# Mutating a minibinder against an Echinicola DUF6686 protein

The target is a DUF6686 family protein from Echinicola.

Target sequence: MSQCKPEIILQKDDFVLTRCTECQRVGMMFGQCMVSFEQKDFNGFCRYLEELEFEEDHKPFYDGIDPIIVETFHTNIQLTLKEEEFYQLKGLLIEAHLQLQVQELFKNH

Starting binder sequence: MTEEQQFLLSFFAAAAKILGISESINQIAANLLEQLGVEDADEGRELLREALGDDYEELIDSMVDHWERRRQ

Predicted starting complex, target first:
Amino acid sequence: MSQCKPEIILQKDDFVLTRCTECQRVGMMFGQCMVSFEQKDFNGFCRYLEELEFEEDHKPFYDGIDPIIVETFHTNIQLTLKEEEFYQLKGLLIEAHLQLQVQELFKNH
Amino acid sequence: MTEEQQFLLSFFAAAAKILGISESINQIAANLLEQLGVEDADEGRELLREALGDDYEELIDSMVDHWERRRQ
Repeated sequence: MSQCKPEIILQKDDFVLTRCTECQRVGMMFGQCMVSFEQKDFNGFCRYLEELEFEEDHKPFYDGIDPIIVETFHTNIQLTLKEEEFYQLKGLLIEAHLQLQVQELFKNH
Repeated sequence: MTEEQQFLLSFFAAAAKILGISESINQIAANLLEQLGVEDADEGRELLREALGDDYEELIDSMVDHWERRRQ
């Protein structure tokens, strides 16, 4: 039987981030989106997101709605976020990534 | 199922138990059932029951009923 048991790393409102200690996959649920990452790809996603800024990276869209398009490293999946949603996601991911780094330090030593 | 699909199902089950019934959970469940290639409501219900357990029948019913309506 598969023994993948994701452990909650961070949960707040409708955001859930988990990691399975057996396979090291990271699961992220945000709004209606559910995405899985290998651990290294999640680390890359977090670095990518930390460098994005809404002021410099949003795109003017129809009717003056100005979302930012965030790549998820899945070629067919992109997040289209309003400013508030973008900073919520960014803050939650920074916190979750930090908690994962702390867990890795204790596992290794 | 692939290892990734097994992880996604297990992850979804854990999250759905915490978050409860909602439109977002129903949408994610429907997308997941389609990604997994589930063909009808009976198959979907059995898959979700295996992942969630017997104590979550109301949640399972919400997700499957939503998916059936979406498929129409």

All structures and binding changes here are computed predictions, not laboratory measurements.

## 1. L32H

Binder L32, in helix 2, rests against target M34. Can histidine take its place?

The variant scores below the starting design, which remains the baseline. It cannot be placed reliably on the target, but a polar ring is plausibly a poorer partner for methionine than leucine is.

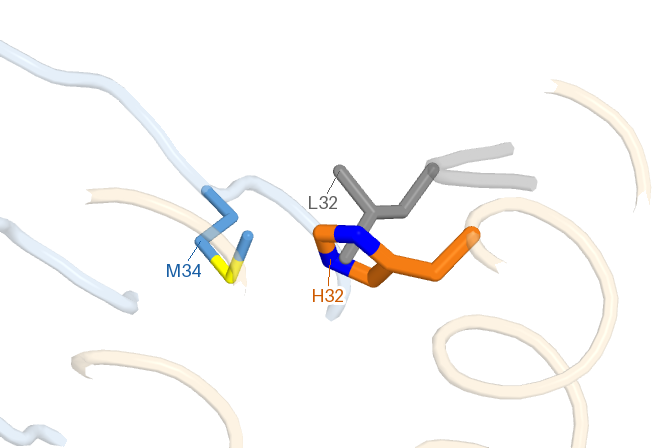
L32H beside target M34, with the old side chain in gray, the new one in orange and the target in blue. Each close-up shows one of several predicted models, with close polar atoms joined by dashes; a bond that most other predictions lack is treated as absent in the text.

## 2. E4Q

Binder E4, in helix 1, hydrogen-bonds to target S36. What happens if we keep its shape and remove its charge?

Predicted affinity decreases, so glutamate stays. Glutamine still bonds to target S36, leaving the loss unexplained by the contacts.

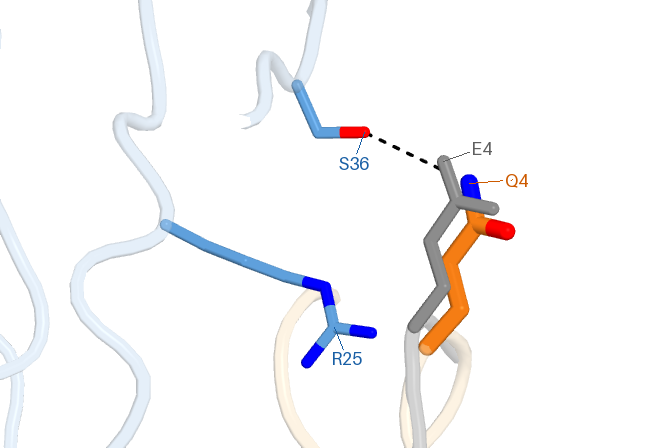
E4Q with target R25 and S36.

## 3. E3R+L19A

In helix 1, binder E3 grazes target R25, and binder L19 leans on target V16. What follows from reversing the first residue's charge and shortening the second?

The pair scores far below the baseline and is dropped. No dependable binding arrangement emerges. Losing leucine's nonpolar contact is a reasonable suspect, although the two mutations cannot be separated.

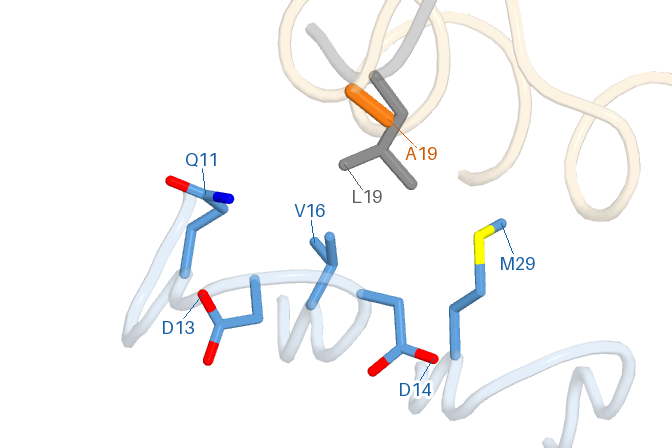
L19A with target Q11, D13, D14, V16 and M29.

## 4. F11K+G44A

Binder F11, in helix 1, lies across the target's strand residues T18, G27, M28, M29 and M34. Binder G44, in helix 3, has no consistent target contact. How do lysine and alanine fare?

Predicted affinity decreases sharply, and neither is kept. The binder's placement becomes uncertain. Putting a charge on a methionine-rich surface is probably costly, though this step does not isolate that mutation.

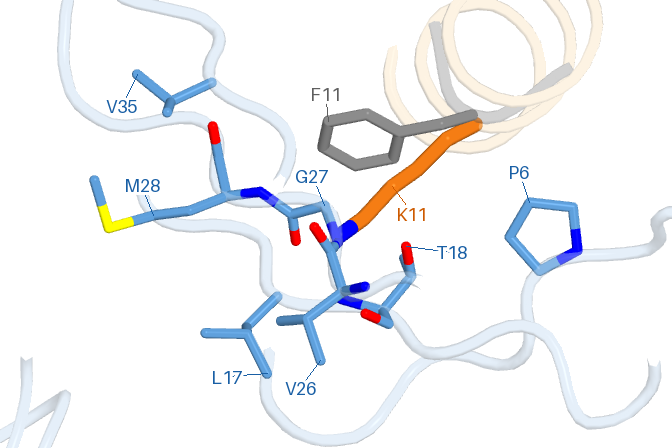
F11K laid onto the baseline's pose, with target residues including T18, G27 and M28.

## 5. K17R

Binder K17 belongs to helix 1 but makes no lasting contact with the target. Does it matter which positive side chain sits here?

The variant scores about level with the baseline, and lysine stays. Arginine finds no regular partner either, which likely explains the indifference.

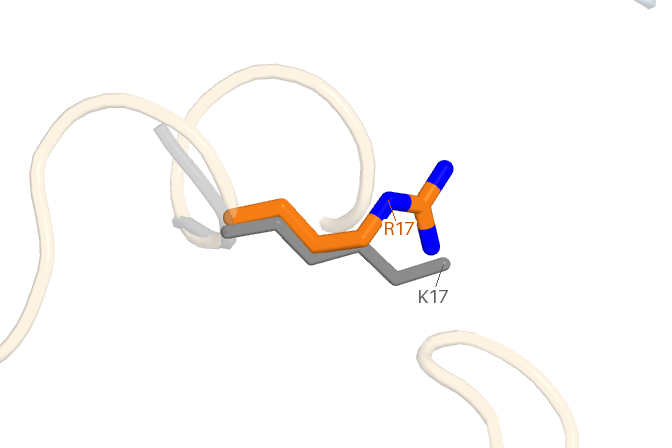
K17R, with no target residue near enough to draw.

## 6. F7H+I18V

Binder F7 covers target C4, P6, C20, R25, V26, G27 and S36. Farther along helix 1, binder I18 meets target I8 and Q11. What do a more polar ring and a shorter branched side chain do together?

They score above the baseline, and both are carried forward. Histidine touches a smaller patch, target C4, R25 and S36, and hydrogen-bonds to S36, while binder E4 loses its bond to that serine. Valine keeps isoleucine's partners. Either the exchanged bond or a better fit of valine could be responsible.

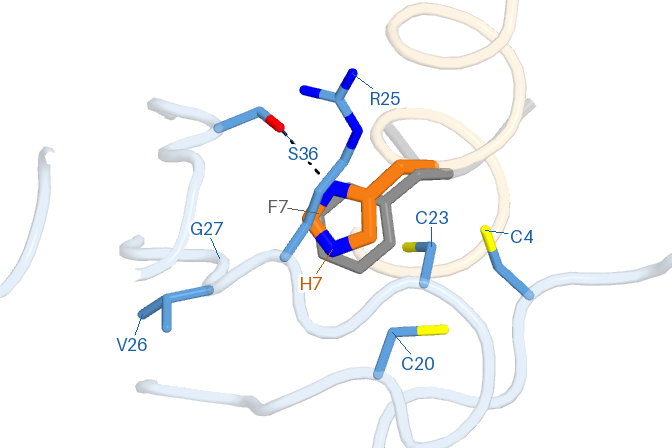
F7H with target residues including C4, C20, R25 and S36.

## 7. H7F

Binder H7 now touches target C4 and R25 and bonds to target S36. What if phenylalanine returns while binder V18 stays?

Predicted affinity is essentially unchanged, so the baseline keeps histidine. Phenylalanine recovers its broad footprint, which may be worth about as much as histidine's hydrogen bond. Since this variant differs from the start only by I18V, valine is the likelier source of the previous gain, though its contacts do not show why.

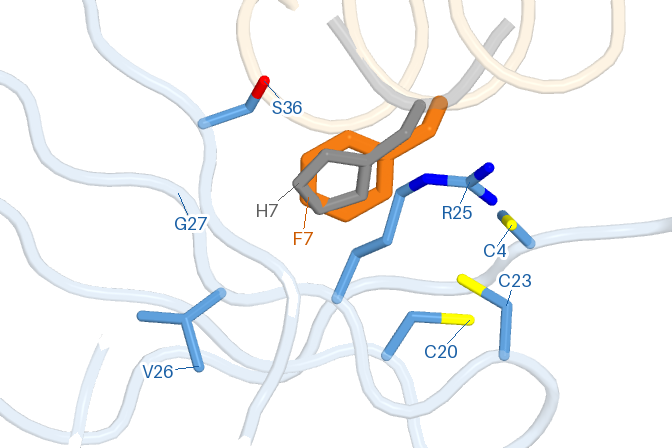
H7F with target residues including C4, C20, R25 and S36.

## 8. F11W+F12W

Binder F11 sits on the strand surface around target G27, and its neighbor F12 touches target M29 and M34. How does this surface respond to two larger rings?

The variant scores far below the baseline and is set aside. It yields no trustworthy model of the complex. Tryptophan may be too bulky where the helix meets the strands, but we cannot tell which position is to blame.

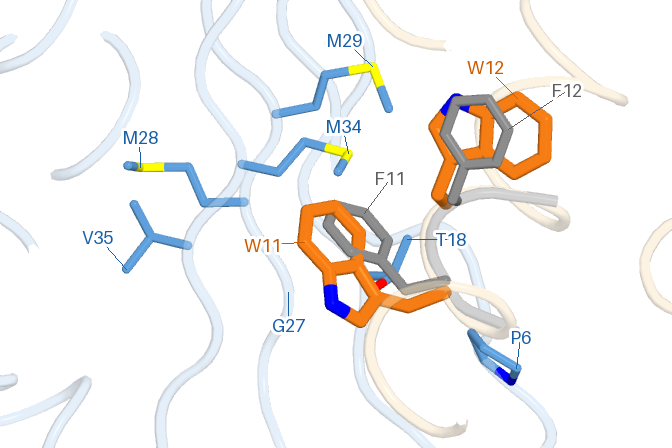
F11W+F12W with target residues including T18, G27, M29 and M34.

## 9. A15Y+L19M

Binder A15 nestles against target V16 and M29, while binder L19 reaches target Q11 and V16. What comes of a tyrosine at the first site and a flexible methionine at the second?

Predicted affinity decreases steeply, and the baseline stands. The new contacts cannot be assigned with confidence. A large ring in alanine's space could push the helix off the target, although L19M may also contribute.

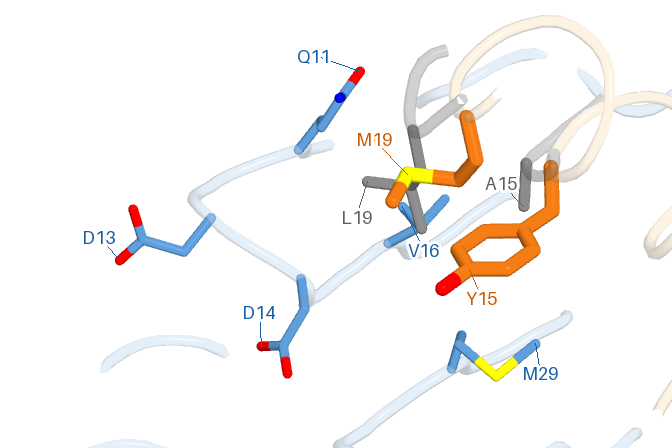
A15Y+L19M with target Q11, D13, D14, V16 and M29.

## 10. F11L

Binder F11 spans target T18, G27, M28, M29 and M34. Is leucine, nonpolar but without a ring, an equivalent?

This single mutation scores far below the baseline, so phenylalanine stays. The binder no longer settles into a well-defined position. Hydrophobicity alone seems insufficient: target G27 has no side chain, and a flat ring may cover the space above it better than a branched group can.

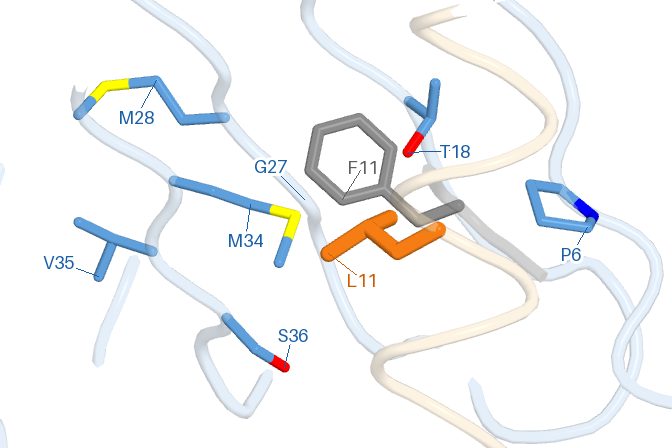
F11L with target residues including T18, G27, M28 and M34.

## 11. F12I

Binder F12 lies against target M29 and M34. What happens when this ring gives way to isoleucine?

Predicted affinity decreases, and the mutation is dropped. Isoleucine retains target M34 but misses M29. Elsewhere, binder I25 picks up target M29 and binder E4 touches target S36, apparently without making up for a ring that reaches both methionines.

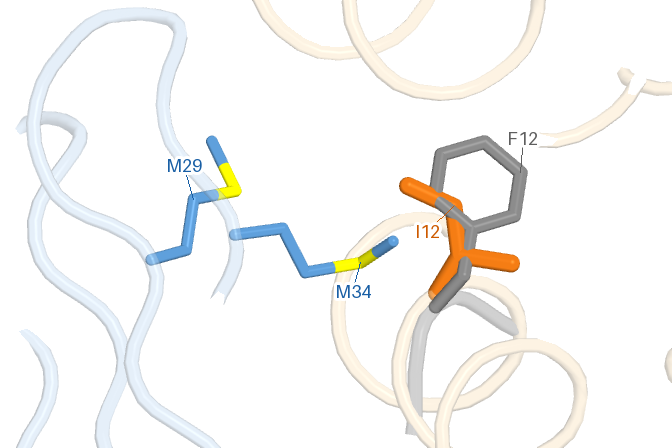
F12I with target M29 and M34.

## 12. L8M+F11L

Binder L8, in helix 1, contacts target M34 and S36, next to the patch under binder F11. Does a longer side chain at position 8 change how leucine fares at 11?

The combination scores far below the baseline and is discarded. As with F11L alone, no convincing complex is predicted. The missing ring could account for the whole loss, so we learn little about L8M itself.

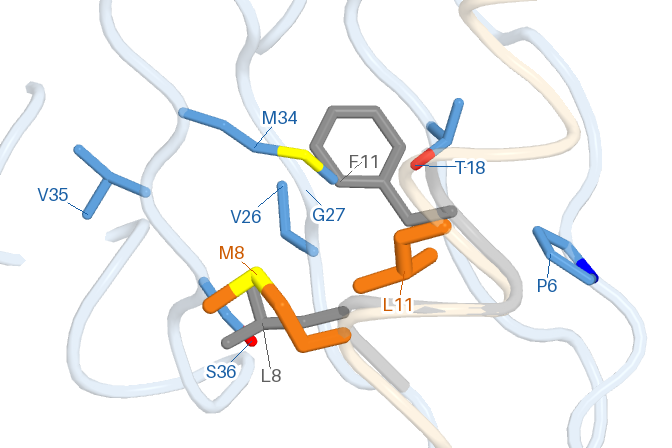
L8M+F11L with target residues including T18, G27, M34 and S36.

## 13. I21P

Binder I21 sits in the loop after helix 1, without a stable target contact. What does proline do there?

Predicted affinity increases, and I21P joins the baseline. Proline does not engage the target either, so contacts offer no explanation. Its restricted backbone may help the loop hold the neighboring helices in a suitable arrangement.

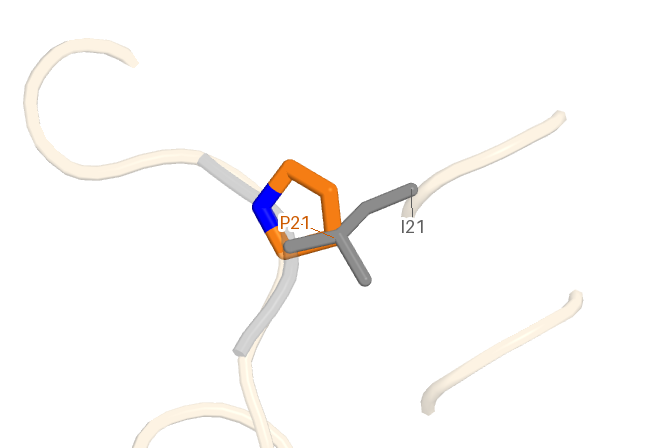
I21P, with no target residue close enough to show.

## 14. A14E

Binder A14, in helix 1, only brushes target P6 and I8. How does a longer, charged side chain fare at this edge?

It scores below the baseline, and alanine stays. Glutamate makes just a faint contact with target P6. These nonpolar neighbors offer its charge no partner, but such slight contacts give no firm reason for the loss.

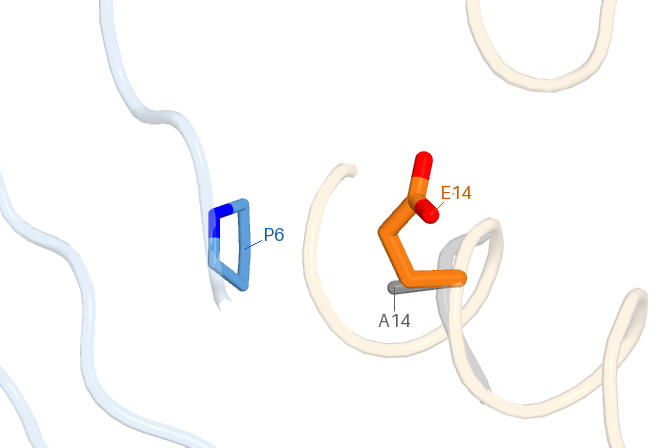
A14E beside target P6.

## 15. L8D

Binder L8 rests on target M34 and S36, one nonpolar and one polar. What if it becomes a short acidic residue?

The variant scores above the baseline and replaces it. Aspartate gives up target M34 and hydrogen-bonds to target S36. Binder H7 leaves that serine and reaches target C23, binder F11 adds target P6, and binder S24 meets target Q32. A carboxylate is a good acceptor for a serine hydroxyl, so the gain may reflect this bond, the surrounding adjustments, or both.

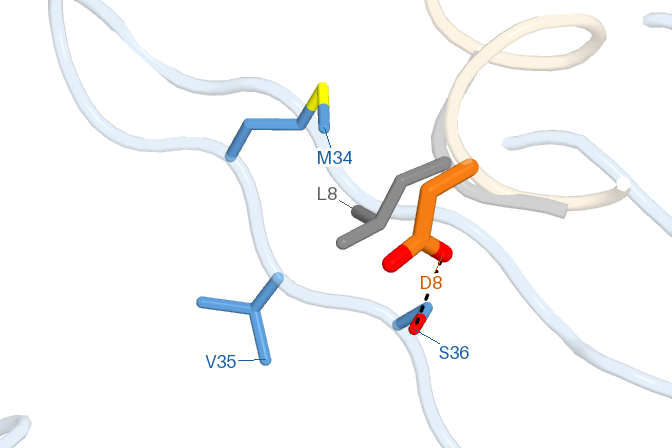
L8D with target M34, V35 and S36.

## 16. F11N

Binder F11 now covers target P6 as well as T18, G27, M28, M29 and M34. Can a small polar side chain serve at this position?

Predicted affinity decreases greatly, so the baseline holds. Asparagine touches target T18 and hydrogen-bonds both to it and to the backbone of target R25. That arginine gains a salt bridge with binder D8 and a contact with binder E4, but loses binder H7. The new polar interactions seem a poor trade for the ring's cover of the methionines.

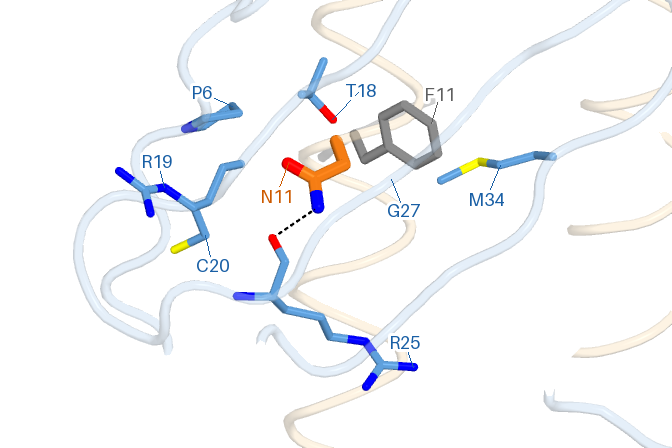
F11N with target residues including T18, R25, G27 and M34.

## 17. A14E

Binder A14 still skims target P6 and I8, but the baseline now carries L8D. What does glutamate do in this setting?

This time the variant scores about the same as the baseline, and it is not adopted. Glutamate lightly touches both residues, while binder E4 gains target R25 and binder F12 regains target M29. Those additions may offset a cost, suggesting that this mutation's effect depends on the rest of the design.

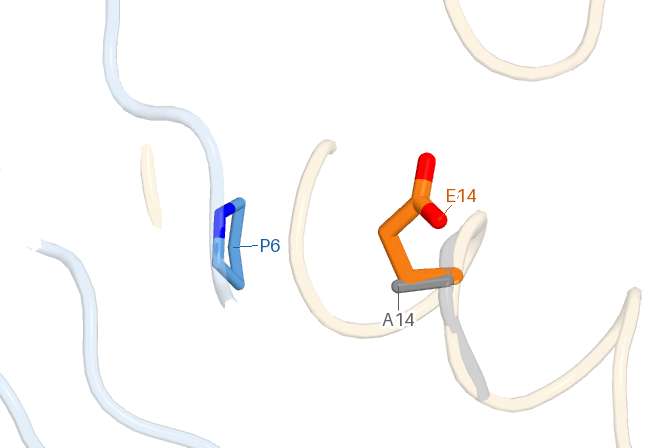
A14E with target P6.

## 18. G44A

Binder G44, in helix 3, has no regular target partner. Alanine generally suits a helix better than glycine, but does that affect predicted binding?

Predicted affinity hardly moves, and glycine remains. Alanine also stays out of the interface. Although the baseline has changed since step 4, this supports F11K as the cause of that loss.

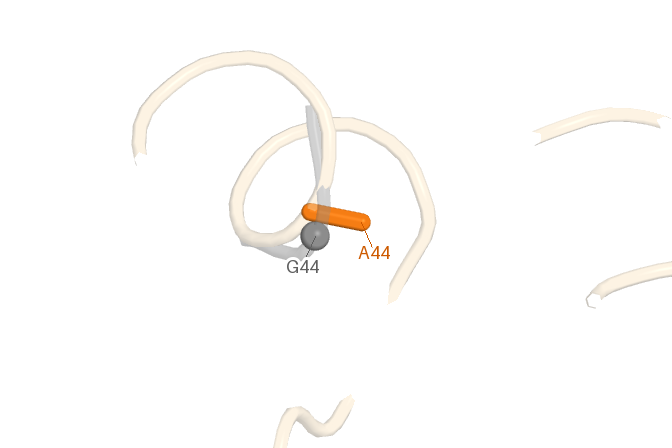
G44A, with no target residue within drawing range.

## 19. F11Y

Binder F11 lies over target P6, T18, G27, M28, M29 and M34. What if we keep the ring and add a hydroxyl?

Tyrosine scores far below the baseline and is not kept. Its ring now contacts target C4, P6, C20, R25, V26, G27 and S36, the patch once covered by binder F7, and it hydrogen-bonds to the backbone of target R25. Binder E4 forms a salt bridge with that arginine, and binder D8 touches target M34. The hydroxyl probably fits poorly in the original site, displacing the ring from the methionines.

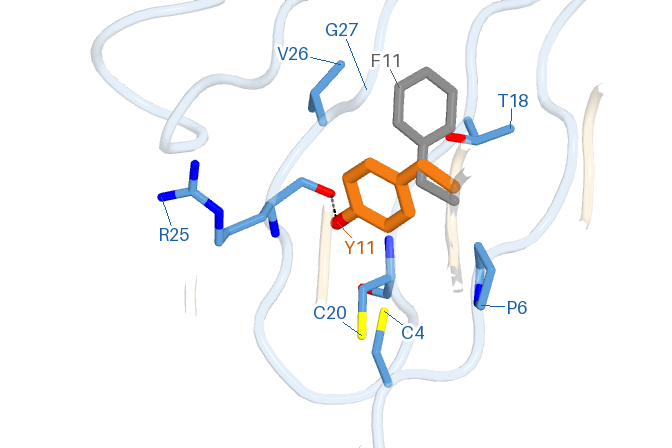
F11Y with target residues including C4, P6, C20, R25 and G27.

## The resulting design and what the target wants

The best design carries F7H+L8D+I18V+I21P. It scores far above the start, and its interface is predicted with confidence.

Final binder sequence: MTEEQQHDLSFFAAAAKVLGPSESINQIAANLLEQLGVEDADEGRELLREALGDDYEELIDSMVDHWERRRQ

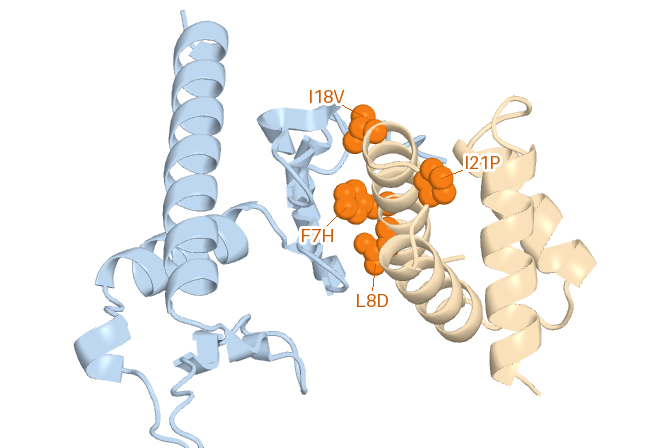
The whole final complex, with the target in pale blue, the binder in pale orange and side chains that differ from the start as orange spheres.

The predictions favor a helix laid across the target's methionine-rich strands, anchored by phenylalanine at binder position 11. Leucine, asparagine and tyrosine each cause a large predicted loss there, as do the pairs containing lysine or tryptophan. New hydrogen bonds do not appear to compensate for leaving that surface.

Around this anchor, they favor nonpolar side chains of modest size, along with a second phenylalanine at binder position 12, against target M34. Binder A15 and L19 meet target V16, binder V18 meets target I8, and binder I28 in helix 2 lies on target M29, Q32 and M34. Leucine is preferred to histidine at binder position 32. Enlarging position 15 or trimming position 19 looks risky, although that evidence comes from paired mutations.

Polar residues suit the edge near target S36. The predictions favor aspartate at binder position 8 to bond with that serine, accept histidine or phenylalanine at 7, and prefer glutamate to glutamine at 4 in the starting design. Glutamate at 14 brings no benefit. Outside the contact surface, they favor proline in the binder's loop at position 21.